# Editing a minibinder against a Thermoplasma cobyric acid synthase domain

The target is the GATase cobBQ-type domain of the probable cobyric acid synthase from Thermoplasma acidophilum.

Target sequence: GSKITIVRYPFMENYSDLDPLVYTSTGYNYVTAENASDLSDADLIVLPGSKNVFADLEYMRKNGIDKIIIENAGRAKILGICGGYQMLGQRITMGEISADGLGLLRAKTNYERTKTTRSVRYRVDNTLMSGTWEEGYEIHYGAVISLGGERMNETDKGPEGNVDANRLVFGTNIHGILANRSV

Starting binder sequence: QTVEEQIDEYVEYYKKEFKQQVKILEKYRAEGDIDDEKFAKFIKVPEIMFELIMEDLEEAREEYEAEEAAQ

Backbone model:
Amino acid sequence: GSKITIVRYPFMENYSDLDPLVYTSTGYNYVTAENASDLSDADLIVLPGSKNVFADLEYMRKNGIDKIIIENAGRAKILGICGGYQMLGQRITMGEISADGLGLLRAKTNYERTKTTRSVRYRVDNTLMSGTWEEGYEIHYGAVISLGGERMNETDKGPEGNVDANRLVFGTNIHGILANRSV
Amino acid sequence: QTVEEQIDEYVEYYKKEFKQQVKILEKYRAEGDIDDEKFAKFIKVPEIMFELIMEDLEEAREEYEAEEAAQ
Repeated sequence: GSKITIVRYPFMENYSDLDPLVYTSTGYNYVTAENASDLSDADLIVLPGSKNVFADLEYMRKNGIDKIIIENAGRAKILGICGGYQMLGQRITMGEISADGLGLLRAKTNYERTKTTRSVRYRVDNTLMSGTWEEGYEIHYGAVISLGGERMNETDKGPEGNVDANRLVFGTNIHGILANRSV
Repeated sequence: QTVEEQIDEYVEYYKKEFKQQVKILEKYRAEGDIDDEKFAKFIKVPEIMFELIMEDLEEAREEYEAEEAAQ
């Protein structure tokens, strides 16, 4: 029985990425400022997408959620999807504005004019889910640039995502990752 | 549904999304959760994203029109 927590920040995206957790009776709960201590008991911490990563980073920092995530990074698995992946990196830049990420992944994000929307075939390391080839899709304007380290996925378009040195923190732009049937 | 109608739906959807962000940020400033400097910074996100999305939609319209003209 794994305890899964999902960080719910004010500008969280309402993607279907979380549907597998809802419909499979997998135990999960949302974490906000009121119950942030629940992150300390989690086996998996999920940072979902964000409509405003700068404001959501501020929310987390103001409420100490960032500190708790960082304190538990050596114990829990942590998965960032899209905006959540961006927040786990080193830095996010959008035009003239920027903010430091949580620094848990060797990546940085630059928002670019060209949006990426595509179907992708991928294979993920099975420490979080199955390593078989699956289909997913990417939708994002933020280009995440790897600064080194292991990549989370192999894709038909090349390596994708990031993994930390301890193989506990994962980041990806691939939507549908939690629906991977091999888990 | 025509391509033009689909684009209009996306424009309206993203306008509503960005109005919602502004409303939330105004509330946070009023409650003292963020100061004026942070408000000015965070409000730029929906502004920049709207510009990027509108440019993307215009490119899609041009691409569709070019395909139609080629037939």

All structures and binding effects described here are computed, not measured.

## D33V/P46L/E55A/E59R

In the starting binder, the first parent, loop residue D33 rests against target K62. On helix 2, P46 grazes target N52, while E55 and E59 form salt bridges with target R113. The variant ranks far lower and is dropped.

L46 sits against target N52, but binder Q21 and F42 lose their hydrogen bonds to it, and V33 hardly reaches the target. The salt bridges also vanish. Crowding at target N52 and the loss of negative charge near target R113 could both contribute.

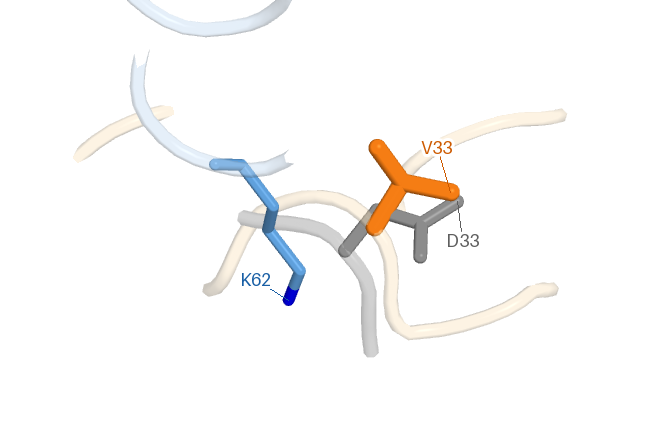
D33V beside target K62, with the old side chain in gray, the new one in orange and target residues in blue. Dashes in these pictures mark polar contacts in a single prediction; the text counts only contacts that most of the models share.

## Q21R

Q21, on helix 1, lies against target F11 and hydrogen-bonds to target N52 and the K51 backbone. Arginine here is predicted to diminish binding sharply, so the parent stays.

R21 keeps the backbone bond and leans on target K51, but leaves F11 and N52. It is probably too long for the site, and it brings a positive charge next to a lysine.

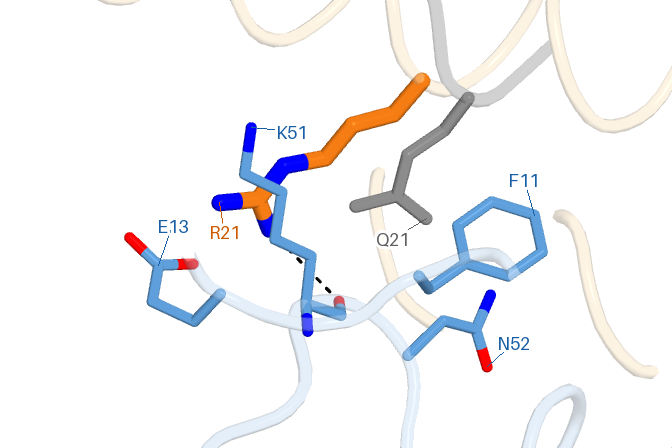
Q21R with target F11, E13, K51 and N52.

## Q21F

Phenylalanine replaces the same glutamine, beside target F11, K51 and N52. Computed binding goes down steeply, and Q21 is retained.

The variant cannot be placed reliably on the target, so its contacts are unknown. A bulky ring that offers no hydrogen bonds plausibly fits this partly polar spot poorly.

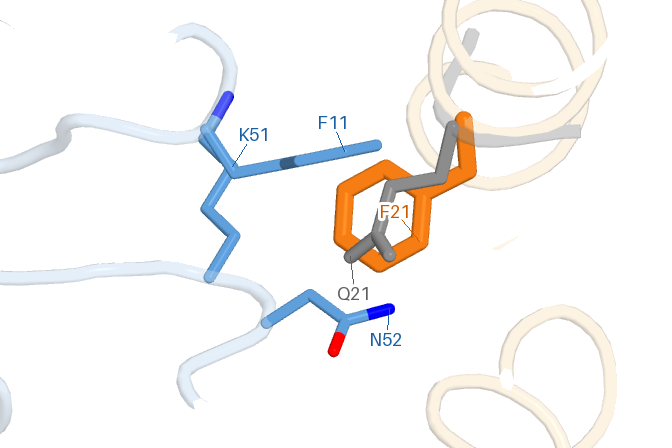
Q21F with target F11, K51 and N52.

## F42I

On helix 2, F42 lies across target F54, A55 and E58, and its backbone hydrogen-bonds to target N52. The isoleucine variant is expected to be a weaker binder and is not kept.

I42 touches the same patch of target helix, but the backbone bond is gone. Binder K41 also loses target I97 and S98, and binder E59 its salt bridge. The smaller, branched side chain may seat helix 2 differently.

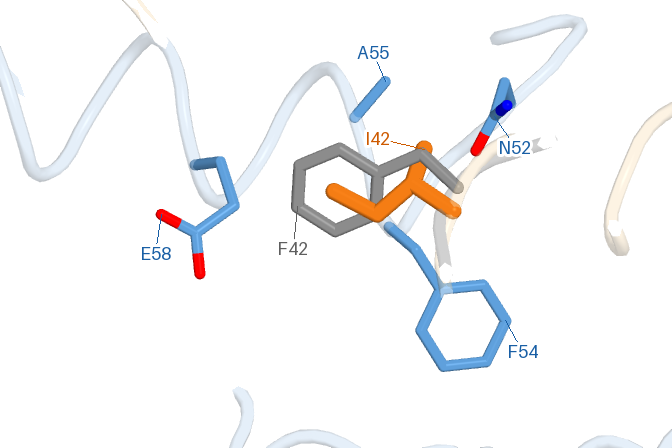
F42I with target N52, F54, A55 and E58.

## L25I

L25, on helix 1, presses against target F11. With isoleucine there, the variant comes out behind in the prediction, and leucine stays.

I25 still meets target F11, now joined by binder Y28. Binder Q21 loses its bond to the target K51 backbone, and binder D33 trades packing for a backbone hydrogen bond with target K62. Branching closer to the main chain may disturb the local fit.

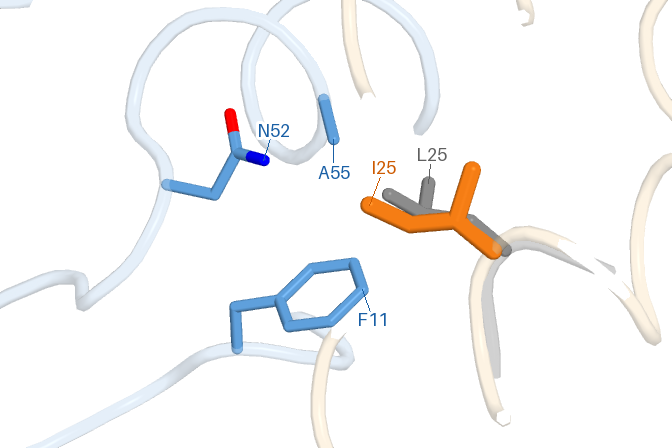
L25I with target F11, N52 and A55.

## L52W

L52, on helix 2, touches target R113 and Y141. Tryptophan is predicted to boost binding, and this variant becomes the parent.

W52 keeps those partners and extends to target Y111 and E112, while binder M49 gives up its contact with Y111. The broad indole ring likely covers more of this surface than leucine can, and it suits tyrosine and arginine neighbours.

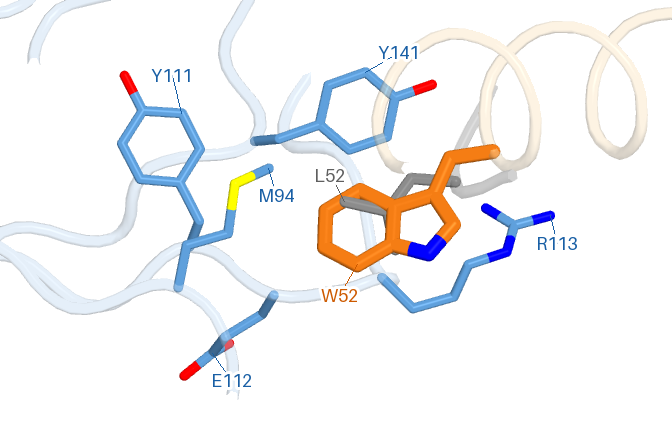
L52W with target M94, Y111, E112, R113 and Y141.

## V45A

V45, on helix 2, nestles against target N52, F54 and M94. Alanine leaves computed binding about unchanged, and the parent stands.

A45 still reaches target F54 and M94 but not N52, and binder M49 regains target Y111. Valine's extra bulk appears dispensable.

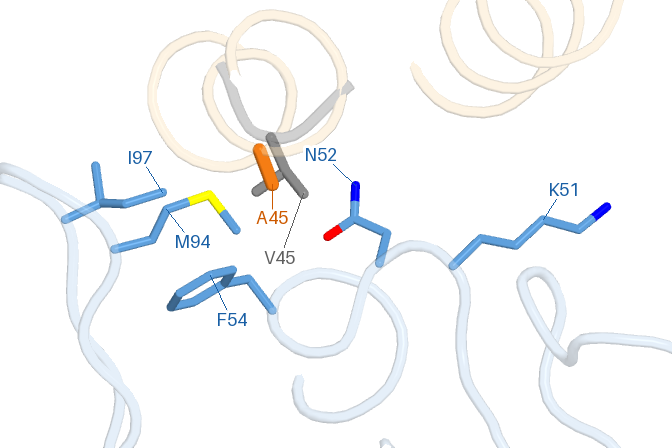
V45A with target K51, N52, F54, M94 and I97.

## K38H/K41I/P46N/W52R

These edits all fall on helix 2. K38 forms a salt bridge with target E58, and K41 touches target I97 and bonds to the S98 backbone. P46 skims target N52, while W52 covers target Y111, E112, R113 and Y141. The variant ranks lower and is set aside.

H38 and I41 keep their packing but lose the lysines' polar interactions. N46 hydrogen-bonds to target N52 as binder Q21 stops doing so. R52 touches target Y141 and bonds to the E112 backbone, but leaves Y111 and R113. The losses seem to outweigh the new bonds, though no edit can be singled out.

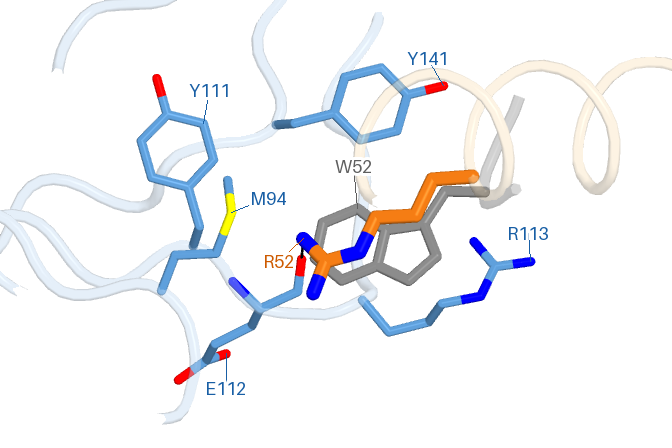
W52R with target M94, Y111, E112, R113 and Y141.

## E31N

E31, on helix 1, has no lasting contact with the target. The asparagine variant ranks about level with the parent and is not adopted.

N31 also stays clear of the target, which probably explains why removing this charge matters little.

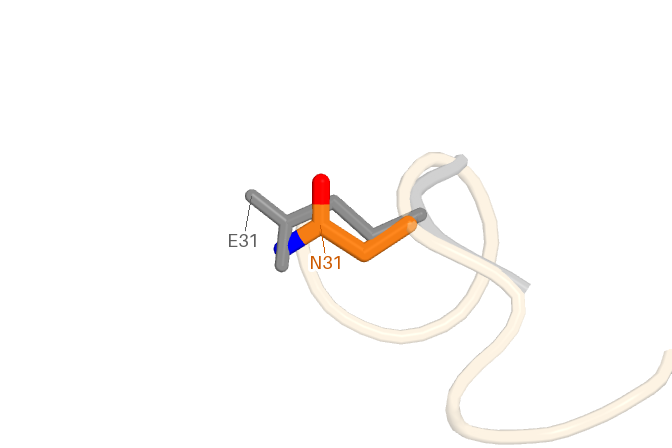
E31N, with no target residue near enough to draw.

## L25I/W52I/I53Y/D56Q

L25 meets target F11, and W52 spans target Y111 to R113 and Y141. Further along helix 2, I53 touches target Y141, while D56 hydrogen-bonds to it and forms a salt bridge with target R113. Computed binding falls a long way, so the parent remains.

I25 and Y53 keep their partners, but I52 misses target Y111 and E112. Q56 holds on to target Y141, yet neither it nor binder E59 pairs with target R113. Reduced coverage and lost charge pairing may add to the cost seen with L25I alone.

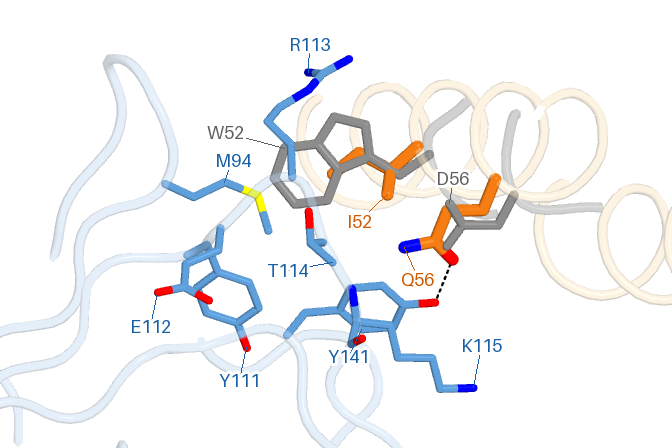
W52I/D56Q with nearby target residues, including Y111, E112, R113 and Y141.

## Q21H/L25Y/P46A/E55Y

In this parent, Q21 and L25 touch target F11, and Q21 hydrogen-bonds to target N52, which P46 brushes. E55 pairs with target R113. The variant is expected to be a much weaker binder and is discarded.

H21 touches target F11 and K51 without a hydrogen bond, while Y25 bonds to target N52 and touches F11 and A55. A46 has no stable contact. Binder F42 loses its backbone bond, binder Y28 leaves target P10, and the salt bridges from binder positions 55 and 59 disappear. Tyrosine's new bond apparently cannot offset such widespread losses.

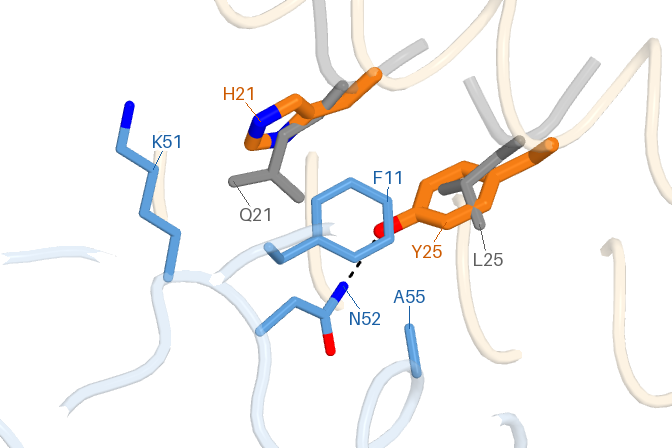
Q21H/L25Y with target F11, K51, N52 and A55.

## K23A

K23, on helix 1, makes no persistent contact with the target. Alanine makes little difference to predicted binding, and the edit is not carried forward.

A23 is likewise away from the interface. Binder D33 gains a backbone hydrogen bond to target K62, with no evident benefit.

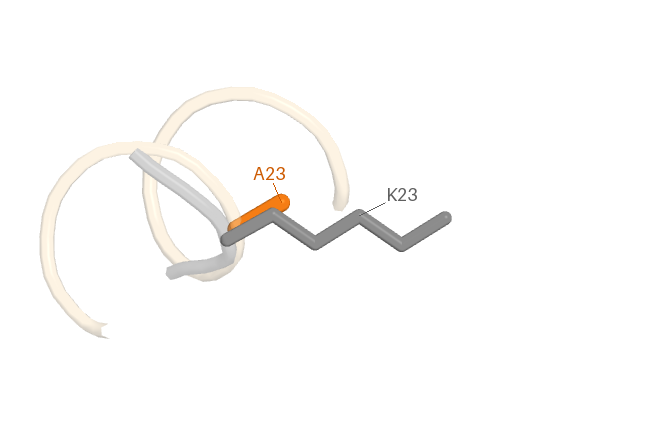
K23A, with no target residue within drawing range.

## Q21M/E37K/K44A/D56S

Q21 touches target F11 and bonds to N52. On helix 2, E37 has no regular target partner, K44 just reaches target I97, and D56 engages target R113 and Y141. This variant comes out far behind in the prediction, leaving the parent in place.

M21 lies against target F11 and K51 without bonding to N52. S56 loses the salt bridge and the hydrogen bond. Contacts at K37 and A44 hardly change, so Q21M and D56S are the likelier causes, although neither is tested alone.

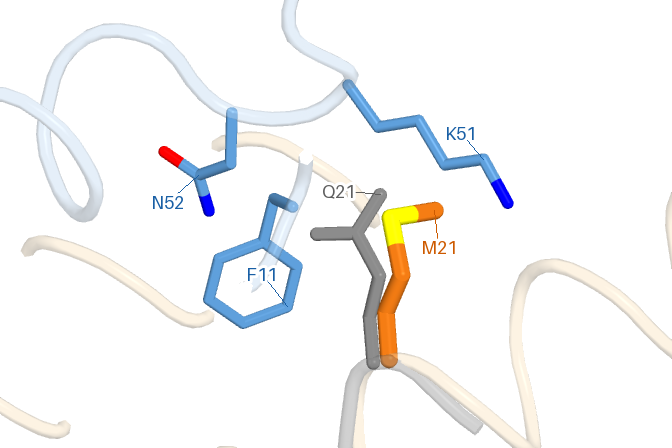
Q21M with target F11, K51 and N52.

## E17Y/K44M/V45Y/W52D

E17, on helix 1, forms a salt bridge with target K51, and K44 grazes target I97. V45 sits against target N52, F54 and M94, and W52 covers the patch around target Y111 and Y141. Together, the edits are predicted to diminish binding greatly, and none is kept.

No dependable bound arrangement emerges, so contacts cannot explain the result. Tyrosine may be too large at binder position 45, while the other edits remove a charge partner for target K51 and the broad indole ring.

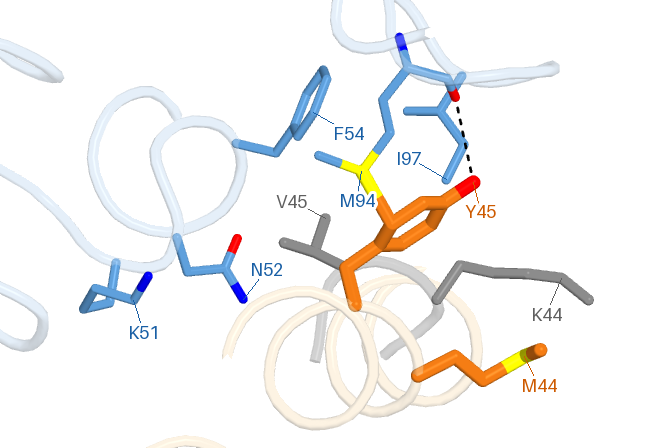
K44M/V45Y with target K51, N52, F54, M94 and I97.

## E55D

E55, on helix 2, forms a salt bridge with target R113. With aspartate, computed binding holds roughly steady, and the parent is unchanged.

The shorter D55 scarcely reaches the arginine. This bridge seems expendable, perhaps because binder D56 and E59 still supply negative charge there.

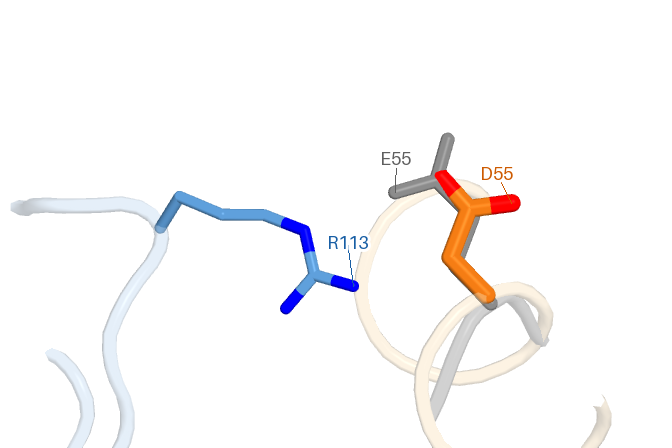
E55D with target R113.

## Q20D/E31N/V45A/P46S

Q20 and E31, on helix 1, have no sustained target contacts. V45 touches target N52, F54 and M94, and P46 only brushes that asparagine. The variant ranks higher and becomes the parent.

S46 hydrogen-bonds to target N52, while binder Q21 loses its own bond to it. A45 touches only target F54, and binder M49 regains target Y111. E31N and V45A are each about neutral alone, which points to the small, polar serine as a likely contributor. Effects of Q20D or of the combination cannot be excluded.

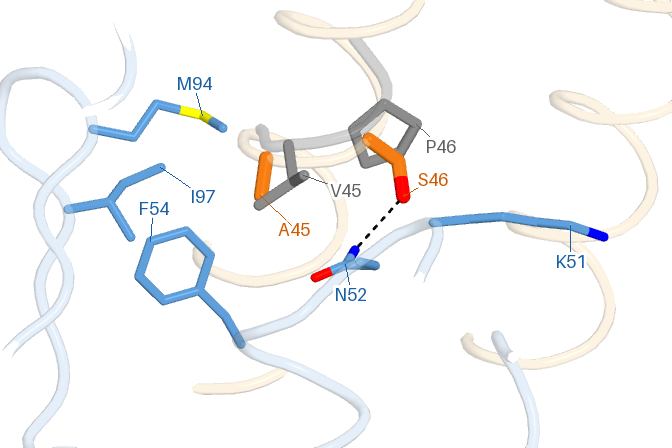
V45A/P46S with target K51, N52, F54, M94 and I97.

## Q20D/E31N/V45A/P46S/L52W together

The best design overall carries these five edits. It ranks far higher than the start, and its interface is predicted with confidence.

Final binder sequence: QTVEEQIDEYVEYYKKEFKDQVKILEKYRANGDIDDEKFAKFIKASEIMFEWIMEDLEEAREEYEAEEAAQ

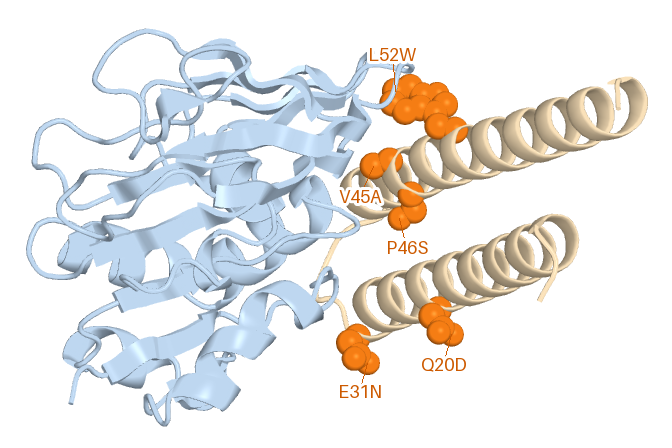
The whole final complex, with the target in pale blue, the binder in pale orange and side chains that differ from the start as orange spheres.

On helix 2, the predictions favor aromatic side chains at binder positions 42 and 52: phenylalanine against target F54, A55 and E58, and tryptophan across target Y111, E112, R113 and Y141. Between them, alanine suffices at position 45, and binder I48 and M49 cover target M94. On helix 1, they favor glutamine at position 21 and leucine at 25, both against target F11.

The favored polar pattern gives target N52 hydrogen-bond partners, here binder S46 and the F42 backbone, though such a bond does not guarantee a gain. It also matches charges, with binder E17 facing target K51, binder K38 facing target E58, and acidic binder positions 55, 56 and 59 around target R113. Binder positions 23 and 31 tolerate the edits tried.

The predictions argue against replacing Q21 and against isoleucine at binder position 25 or 42. With less certainty, because those edits come in groups, they also disfavor giving up W52 or stripping negative charge from around target R113.